Reviewing a minibinder against a nitroreductase

The target is a nitroreductase, and the sequence used here may represent just one domain of the protein.

Target sequence: MAEQKNDEFIEPSPEEIVLFTKEHVSQMEQSDGDDVWLLAGMDHVLVHTVGRKSGRMHKVALPFWADENGHRVVVGSFAGAAKHPSWFVNLSDRRANPQLLVRVQHATYWSVPEILEGDEYTKTWSALTADRAYYANYQTRTDRQIPLIRLPETSVIASRG

Starting binder sequence: RRRLDFEETEESSETVEYLFKRLRNLSENSSDDERAFFLLDIATNYSEEDEFEEVEEALKKLR

Here is the predicted structure of the unmutated complex.
């Protein structure tokens, strides 16, 4: 490998971030490989929500954190953006999204999402940020409380062939 | 200029591949690549219903 430095960082444009997101979701739909479902040392889920305006299913690839009981938690951090990510807004609308279709690497299931509050939020946030400190940094960048959402397996769906 | 349609170019495809490669080589606790973690958090939280400007604003915080 000639002249490339390990320290060189190529900052993507906003458009390139959007393209990355689309490509990641596409790969998750086509492969069960670790190289797709495990990025930056984090396992991911593919969450589907129904858009209120379009009525269409929207897909978001999210890293998850497993709490002490092995329950999957996703974080609405959006790198500390001022507004909640749309997937969180959608799942908070129980009329449009009474349950979510969630895919993990080797299974698909329905989940009734649990938005953590009170003492459960505080305990979970403390454990999360002790394990993944960068979430604490994202919280310093915004006035909104970054939400924590547990995605329990409510019912298992047979995998598609 | 910011577009909602996602036209790929050779340059953007190379940047996306670069990001995948960099992210695949990271561990969860790598402190050496905080910018890659920041970018992954933007990308994973973004969906088609988010405004393109949300991605722009988040990237400005990266520097």

The site includes a target helix presenting Pro14, Ile17, Val18, Leu19 and Phe20, a strand running from His58 to Pro63, and loops carrying Phe9, Leu39, Ala40, Phe78 and Ala79. Target Ser86, Trp87, Asn90 and Tyr138 add groups capable of hydrogen bonding. The binder is a 63-residue chain with three helices, of which the second reaches across much of this surface.

All structures and binding effects described here come from computation, not from laboratory measurement. Every substitution is in the binder, and each variant is built on and compared with the parent sequence, meaning the best design up to that point.

Glu48Gln changes the loop after the second helix, where the glutamate touches and hydrogen bonds to target His58. Predicted affinity rises, and this variant becomes the parent sequence. The glutamine stays against His58, reaches target Ser86 and hydrogen bonds to target Asn90, which binder Glu49 previously engaged. An amide can both donate and accept hydrogen bonds, and removing a charge from this acidic stretch of the binder may also help the loop settle.

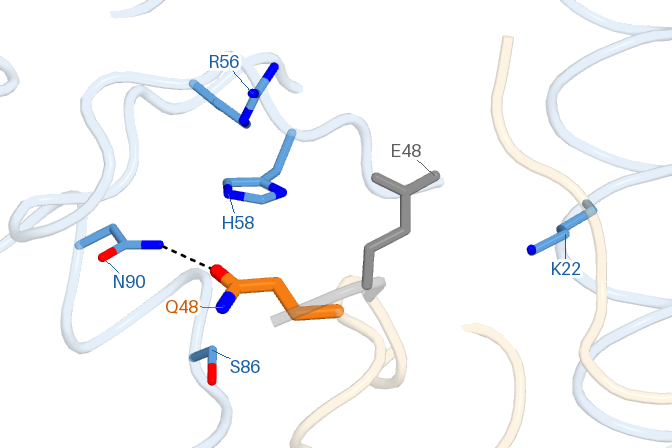
Glu48Gln near target His58, Ser86 and Asn90, with the old side chain in gray, the new one in orange and target residues in blue. The close-ups each come from a single predicted structure, whose polar contacts are dashed; a bond that most other predictions lack is treated as absent in the text.

Tyr46Val/Glu54Asp alters a loop tyrosine resting on target Val18 and Thr21, and a third-helix glutamate that touches target Phe78 and forms a salt bridge with Lys83. Computed binding goes down. The valine keeps Thr21 but exchanges Val18 for Phe78, while the aspartate keeps Phe78 and loses the salt bridge. Removing the broad tyrosine ring is a plausible cause, though neither substitution is tested alone.

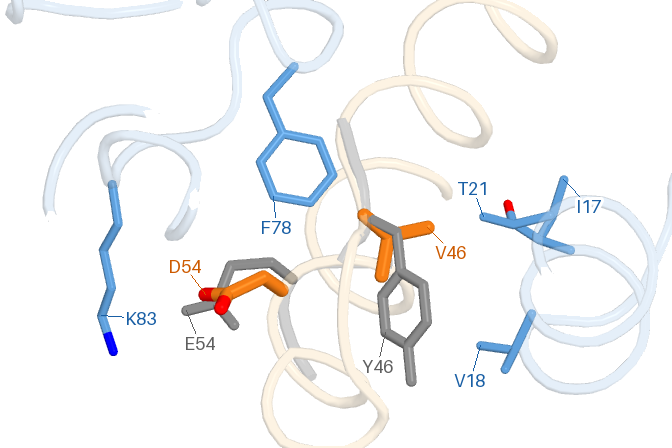
Tyr46Val/Glu54Asp with target Val18, Thr21, Phe78 and Lys83.

Phe52Tyr adds a hydroxyl to a third-helix ring lying against target Pro14, Glu15 and Val18. Predicted affinity holds steady, so the parent sequence stays. The tyrosine preserves those contacts and hydrogen bonds to Glu15. The ring probably does the useful work, since a new hydrogen bond may only replace one made with water.

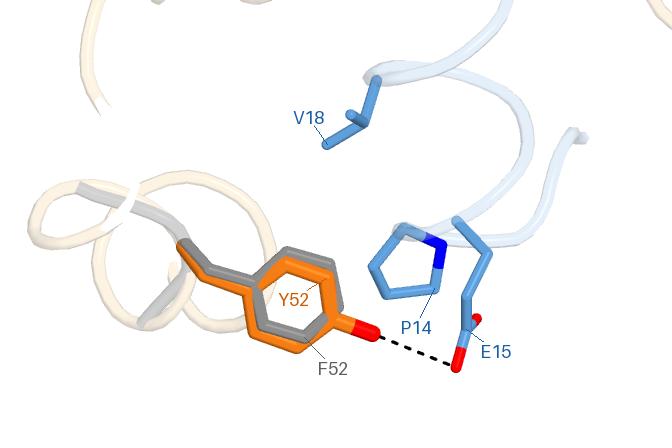
Phe52Tyr beside target Pro14, Glu15 and Val18.

In Ala43Phe/Glu51Gln, the original second-helix alanine touches target Phe20 and bonds through its backbone to Thr21, while the third-helix glutamate contacts target Phe78 and hydrogen bonds to Ser86. The pair is expected to reduce affinity sharply. The glutamine retains its partners and adds target His84 and Pro85. The phenylalanine reaches target Pro12 and Ile17, but binder Leu39 loses target Ile17 and binder Leu40 loses target Phe20. This suggests that the large ring crowds its neighbours, although a role for the glutamine cannot be excluded.

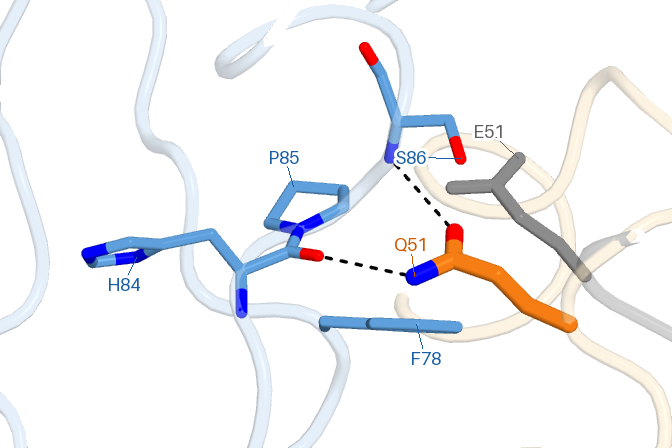
Glu51Gln among target Phe78, His84, Pro85 and Ser86.

Phe20Ile/Asp41Glu involves a first-helix ring that meets target Phe20, Glu23, His24 and Leu39, and a second-helix aspartate that hydrogen bonds to target Ser77 and the backbone of Phe78 and Ala79. Predicted affinity falls steeply. The isoleucine no longer reaches His24 or Leu39. The glutamate keeps the hydrogen bonds, but nearby binder Phe37 loses its hold on target Tyr134 and Tyr138. Either reduced hydrophobic coverage or a longer acid displacing the helix could be responsible.

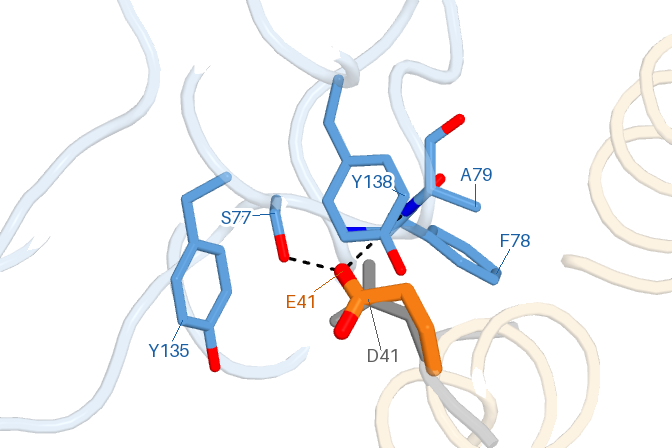
Asp41Glu with target Ser77, Phe78, Ala79, Tyr135 and Tyr138.

Tyr18Ser removes a first-helix ring that touches target Ile10 and hydrogen bonds to its backbone. Computed binding is essentially unchanged, and the tyrosine is kept. The serine makes no lasting contact with the target, so the original interaction appears dispensable, perhaps because this loop near the target's N-terminus is a flexible anchor.

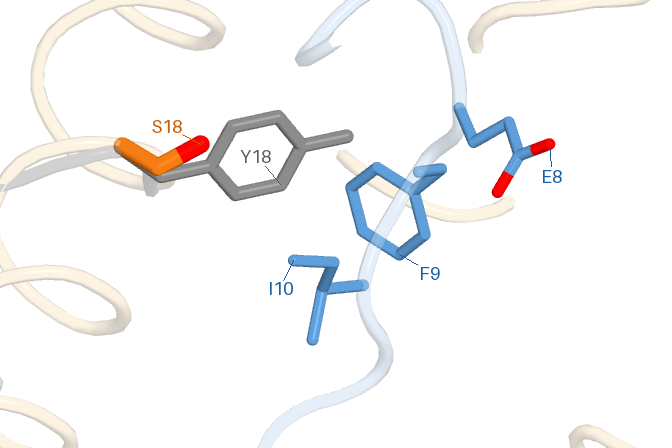
Tyr18Ser near target Glu8, Phe9 and Ile10.

Ala36Arg replaces a second-helix alanine that only grazes target Phe9. Predicted affinity decreases markedly. The arginine forms a salt bridge with target Asp7, but contacts shift along the first helix, where binder Ser12 loses target Glu16 and binder Thr15 loses target Pro12. The long, charged side chain probably disturbs the fit by more than an ion pair can repay.

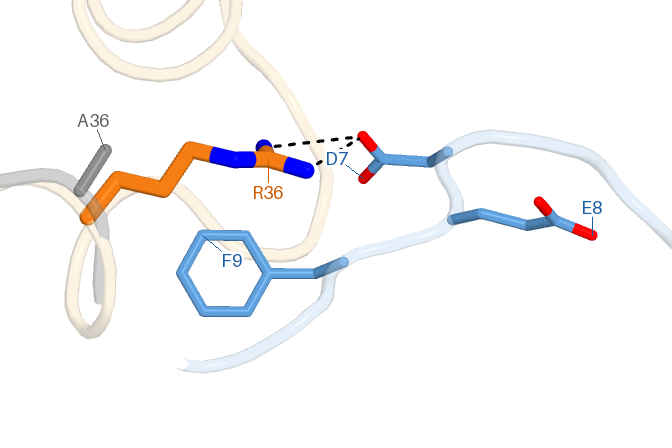
Ala36Arg with target Asp7, Glu8 and Phe9.

Val16Asn/Phe52Tyr changes a first-helix valine touching target Leu19 and Phe20, together with the ring over target Pro14, Glu15 and Val18. This variant is expected to reduce affinity. The tyrosine again bonds to Glu15, while the asparagine loses Leu19, and binder Leu39 and Leu40 also give up hydrophobic contacts. Because Phe52Tyr alone is neutral, the likely cause is the polar amide placed against a nonpolar patch.

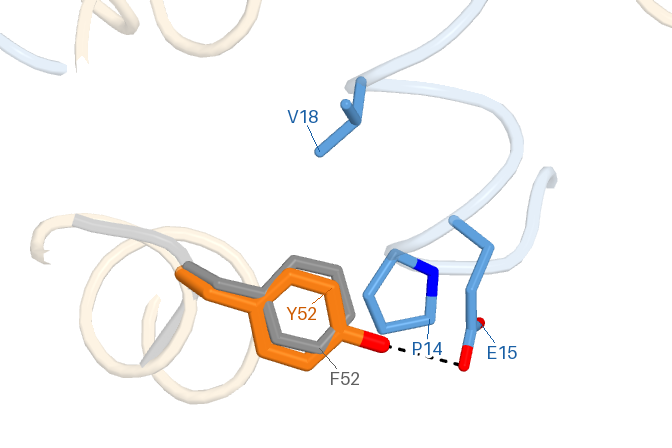
Phe52Tyr as modelled alongside Val16Asn, with target Pro14, Glu15 and Val18.

Phe38Ile acts on a second-helix residue that contacts target Ala79, Tyr138 and Arg141 and bonds to Tyr138 through its backbone. There is little movement in predicted affinity, and the parent sequence stands. The isoleucine retains only the nonpolar contact with Tyr138. A smaller hydrophobic side chain seems to be enough here.

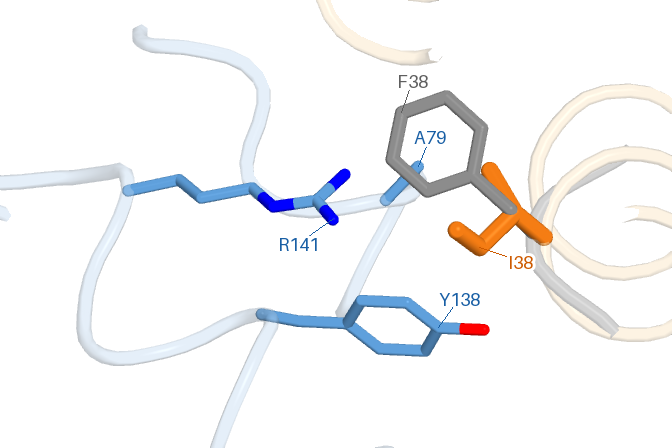
Phe38Ile beside target Ala79, Tyr138 and Arg141.

Leu23Gly strips the side chain from a first-helix residue that leans on target Phe20 and shares a backbone hydrogen bond with target Ala40. Computed binding goes down substantially. The backbone bond survives, but the Phe20 contact disappears and other interface contacts rearrange. Glycine probably leaves a gap beside the target's ring, and its flexibility may also loosen the helix.

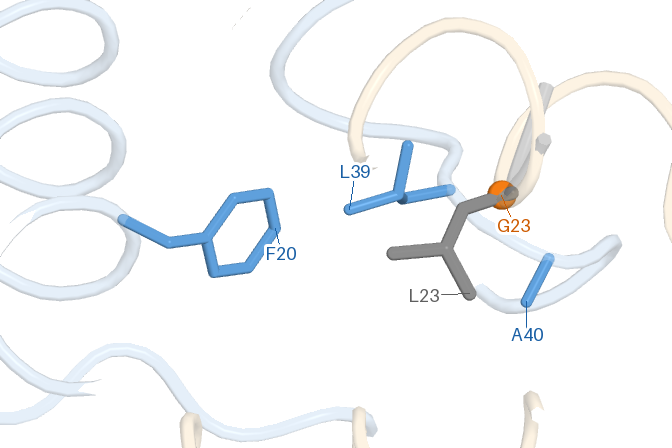
Leu23Gly with target Phe20, Leu39 and Ala40.

Glu54Lys reverses the charge of the residue that touches target Phe78 and pairs with Lys83. Predicted affinity stays about level, so the glutamate remains. The lysine still lies against Phe78 and hydrogen bonds to the backbone of target His84. The salt bridge therefore looks optional, which points tentatively to Tyr46Val as the cause of the loss in Tyr46Val/Glu54Asp.

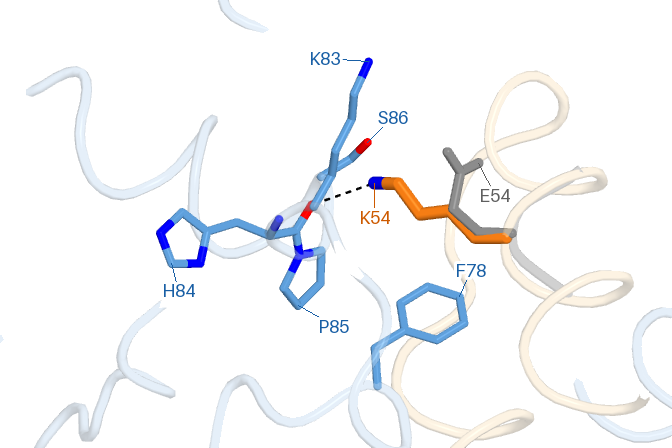
Glu54Lys near target Phe78, Lys83 and His84.

Glu8Tyr/Phe38Ile combines a change in the binder's N-terminal loop, where the glutamate touches target Leu19, with replacement of the ring contacting target Ala79, Tyr138 and Arg141. No appreciable effect on affinity is predicted, and neither substitution is carried forward. The tyrosine keeps Leu19, and the isoleucine again meets only Tyr138. Since Phe38Ile is neutral alone, an aromatic ring at position 8 appears to add little.

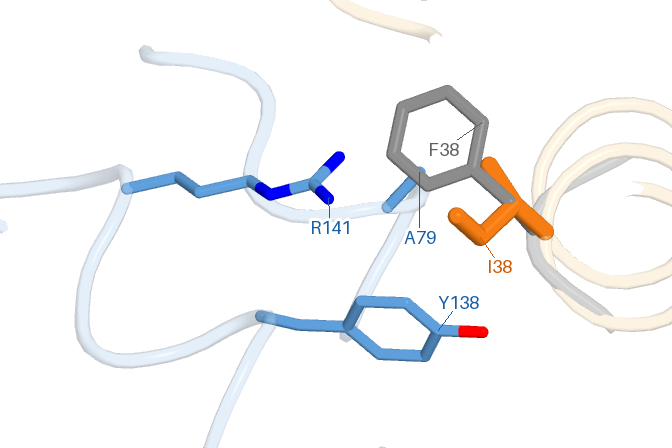
Phe38Ile as modelled alongside Glu8Tyr, with target Ala79, Tyr138 and Arg141.

Glu8Met/Ser13Arg changes the same glutamate beside target Leu19 and a first-helix serine that has no persistent target contact. Predicted affinity increases, making this the new parent sequence. The methionine touches Leu19, the arginine finds no steady partner, and binder Leu23 gains target Leu39. These contacts do not clearly explain the gain. Methionine may suit the leucine, or arginine may favor the helix and complement the acidic target from a distance, but their contributions cannot be separated.

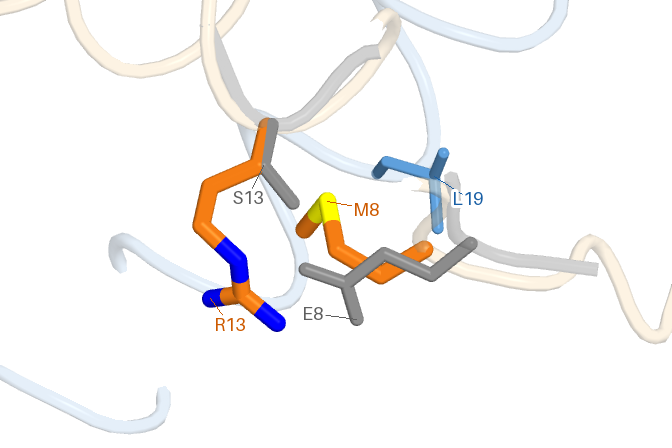
Glu8Met/Ser13Arg with target Leu19.

Glu51Asp/Glu54Asn shortens both third-helix glutamates that touch target Phe78, the first hydrogen bonded to target Ser86 and the second paired with target Lys83. Computed binding is much the same, and both glutamates are retained. The aspartate preserves the Ser86 bonds, the asparagine bonds to the Lys83 backbone, and binder Glu53 takes over the salt bridge. This polar region seems able to rearrange at little cost.

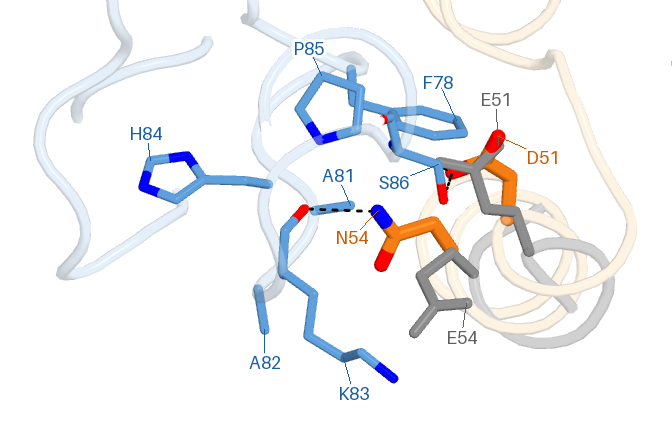
Glu51Asp/Glu54Asn with target Phe78, Ala81, Lys83 and Ser86.

Asn45Met/Gln48Glu replaces a second-helix asparagine that touches target Phe78 and Pro85 and hydrogen bonds to Trp87, plus the glutamine that meets target His58, Ser86 and Asn90. Predicted affinity falls. The methionine contacts target Val18 and Phe78 without the Trp87 bond, and the glutamate only brushes target Arg56 and His58. Binder Thr44 also loses target Ala61 and Pro63. Undoing the favorable Glu48Gln probably contributes, leaving the cost of the methionine uncertain.

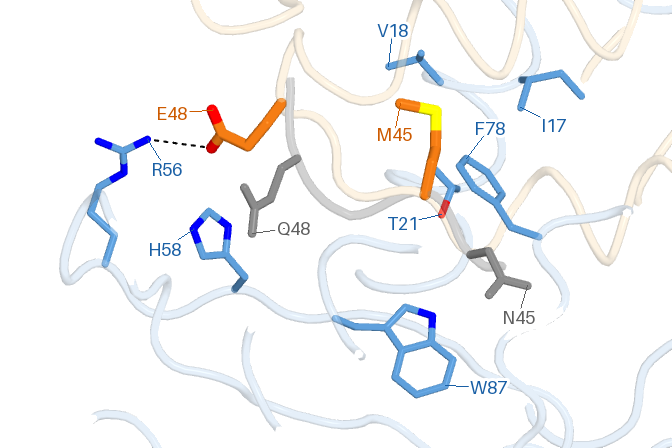
Asn45Met/Gln48Glu with target Val18, Arg56, His58, Phe78 and Trp87.

Glu11Lys swaps the charge of a first-helix residue in marginal contact with target Glu16. Predicted affinity is largely unaffected, and the parent sequence is kept. The lysine is similarly remote from Glu16, probably too distant for the opposite charges to matter.

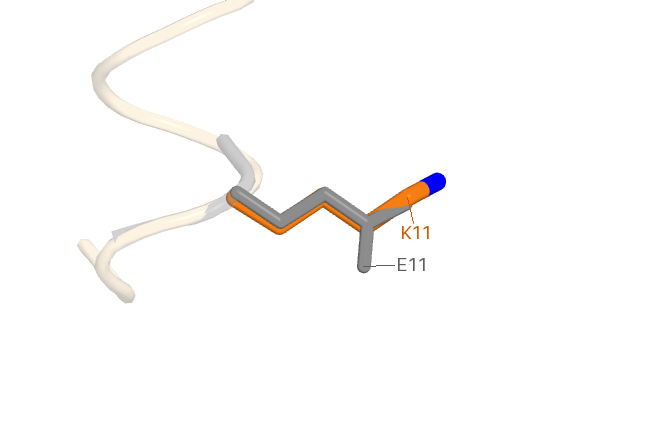
Glu11Lys, with no target residue close enough to be drawn.

Phe52Thr puts a small, polar side chain in place of the ring covering target Pro14, Glu15 and Val18. The substitution is expected to reduce affinity. The threonine makes no stable contact, and binder Phe6 also loses target Glu15, Val18 and Leu19. Given that tyrosine is tolerated, this position seems to need a broad ring, which may also help hold the binder's N-terminal loop in place.

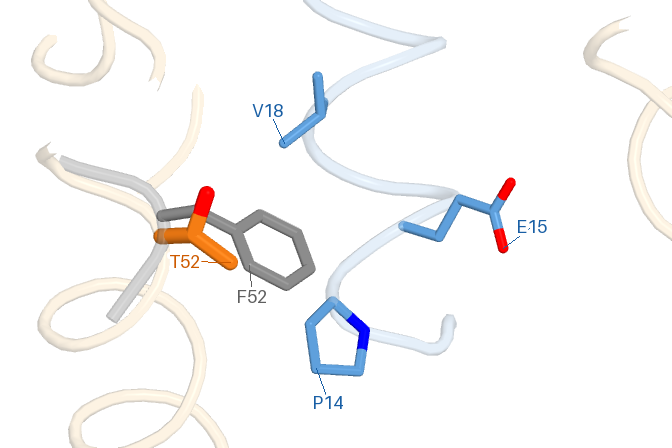
Phe52Thr beside target Pro14, Glu15 and Val18.

The best design overall carries Glu8Met/Ser13Arg/Glu48Gln. Its predicted affinity is far higher than that of the starting binder, and its interface is modelled with confidence.

Final binder sequence: RRRLDFEMTEESRETVEYLFKRLRNLSENSSDDERAFFLLDIATNYSQEDEFEEVEEALKKLR

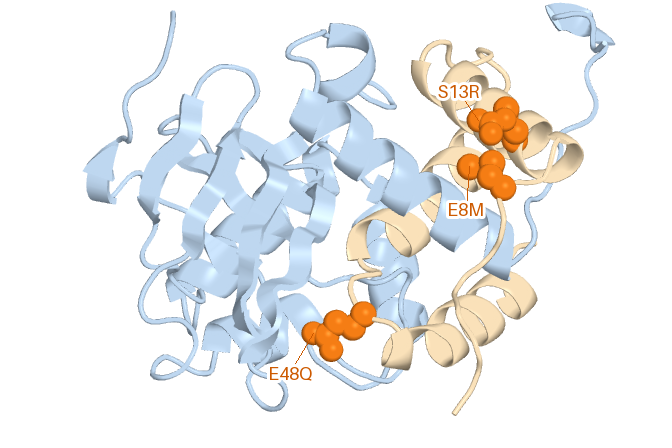
The final complex, with the target in pale blue, the binder in pale orange and side chains that differ from the start as orange spheres.

The predictions favor close hydrophobic coverage of the target helix from Pro14 to Phe20. On the binder, that means an aromatic ring at 52, a nonpolar residue such as valine at 16, and leucine at 23. Binder Phe20, Tyr46 and the small Ala43 are also worth keeping, although the evidence for each comes from paired substitutions.

Against the target's polar groups, the models favor glutamine over glutamate at binder position 48, facing Ser86 and Asn90. Less certainly, they support retaining binder Asp41 for the loop at target Ser77 and binder Asn45 for target Trp87. Binder Met8 and Arg13 are favored as a pair. Binder positions 11, 18, 38 and 54 tolerate change with little predicted effect.

The changes to avoid are those that put bulk at binder Ala36 and probably Ala43, or that replace the hydrophobic side chains at 16, 23 and 52 with small or polar ones. In these predictions, an added hydrogen bond or salt bridge is worth little if the surrounding hydrophobic fit is disturbed.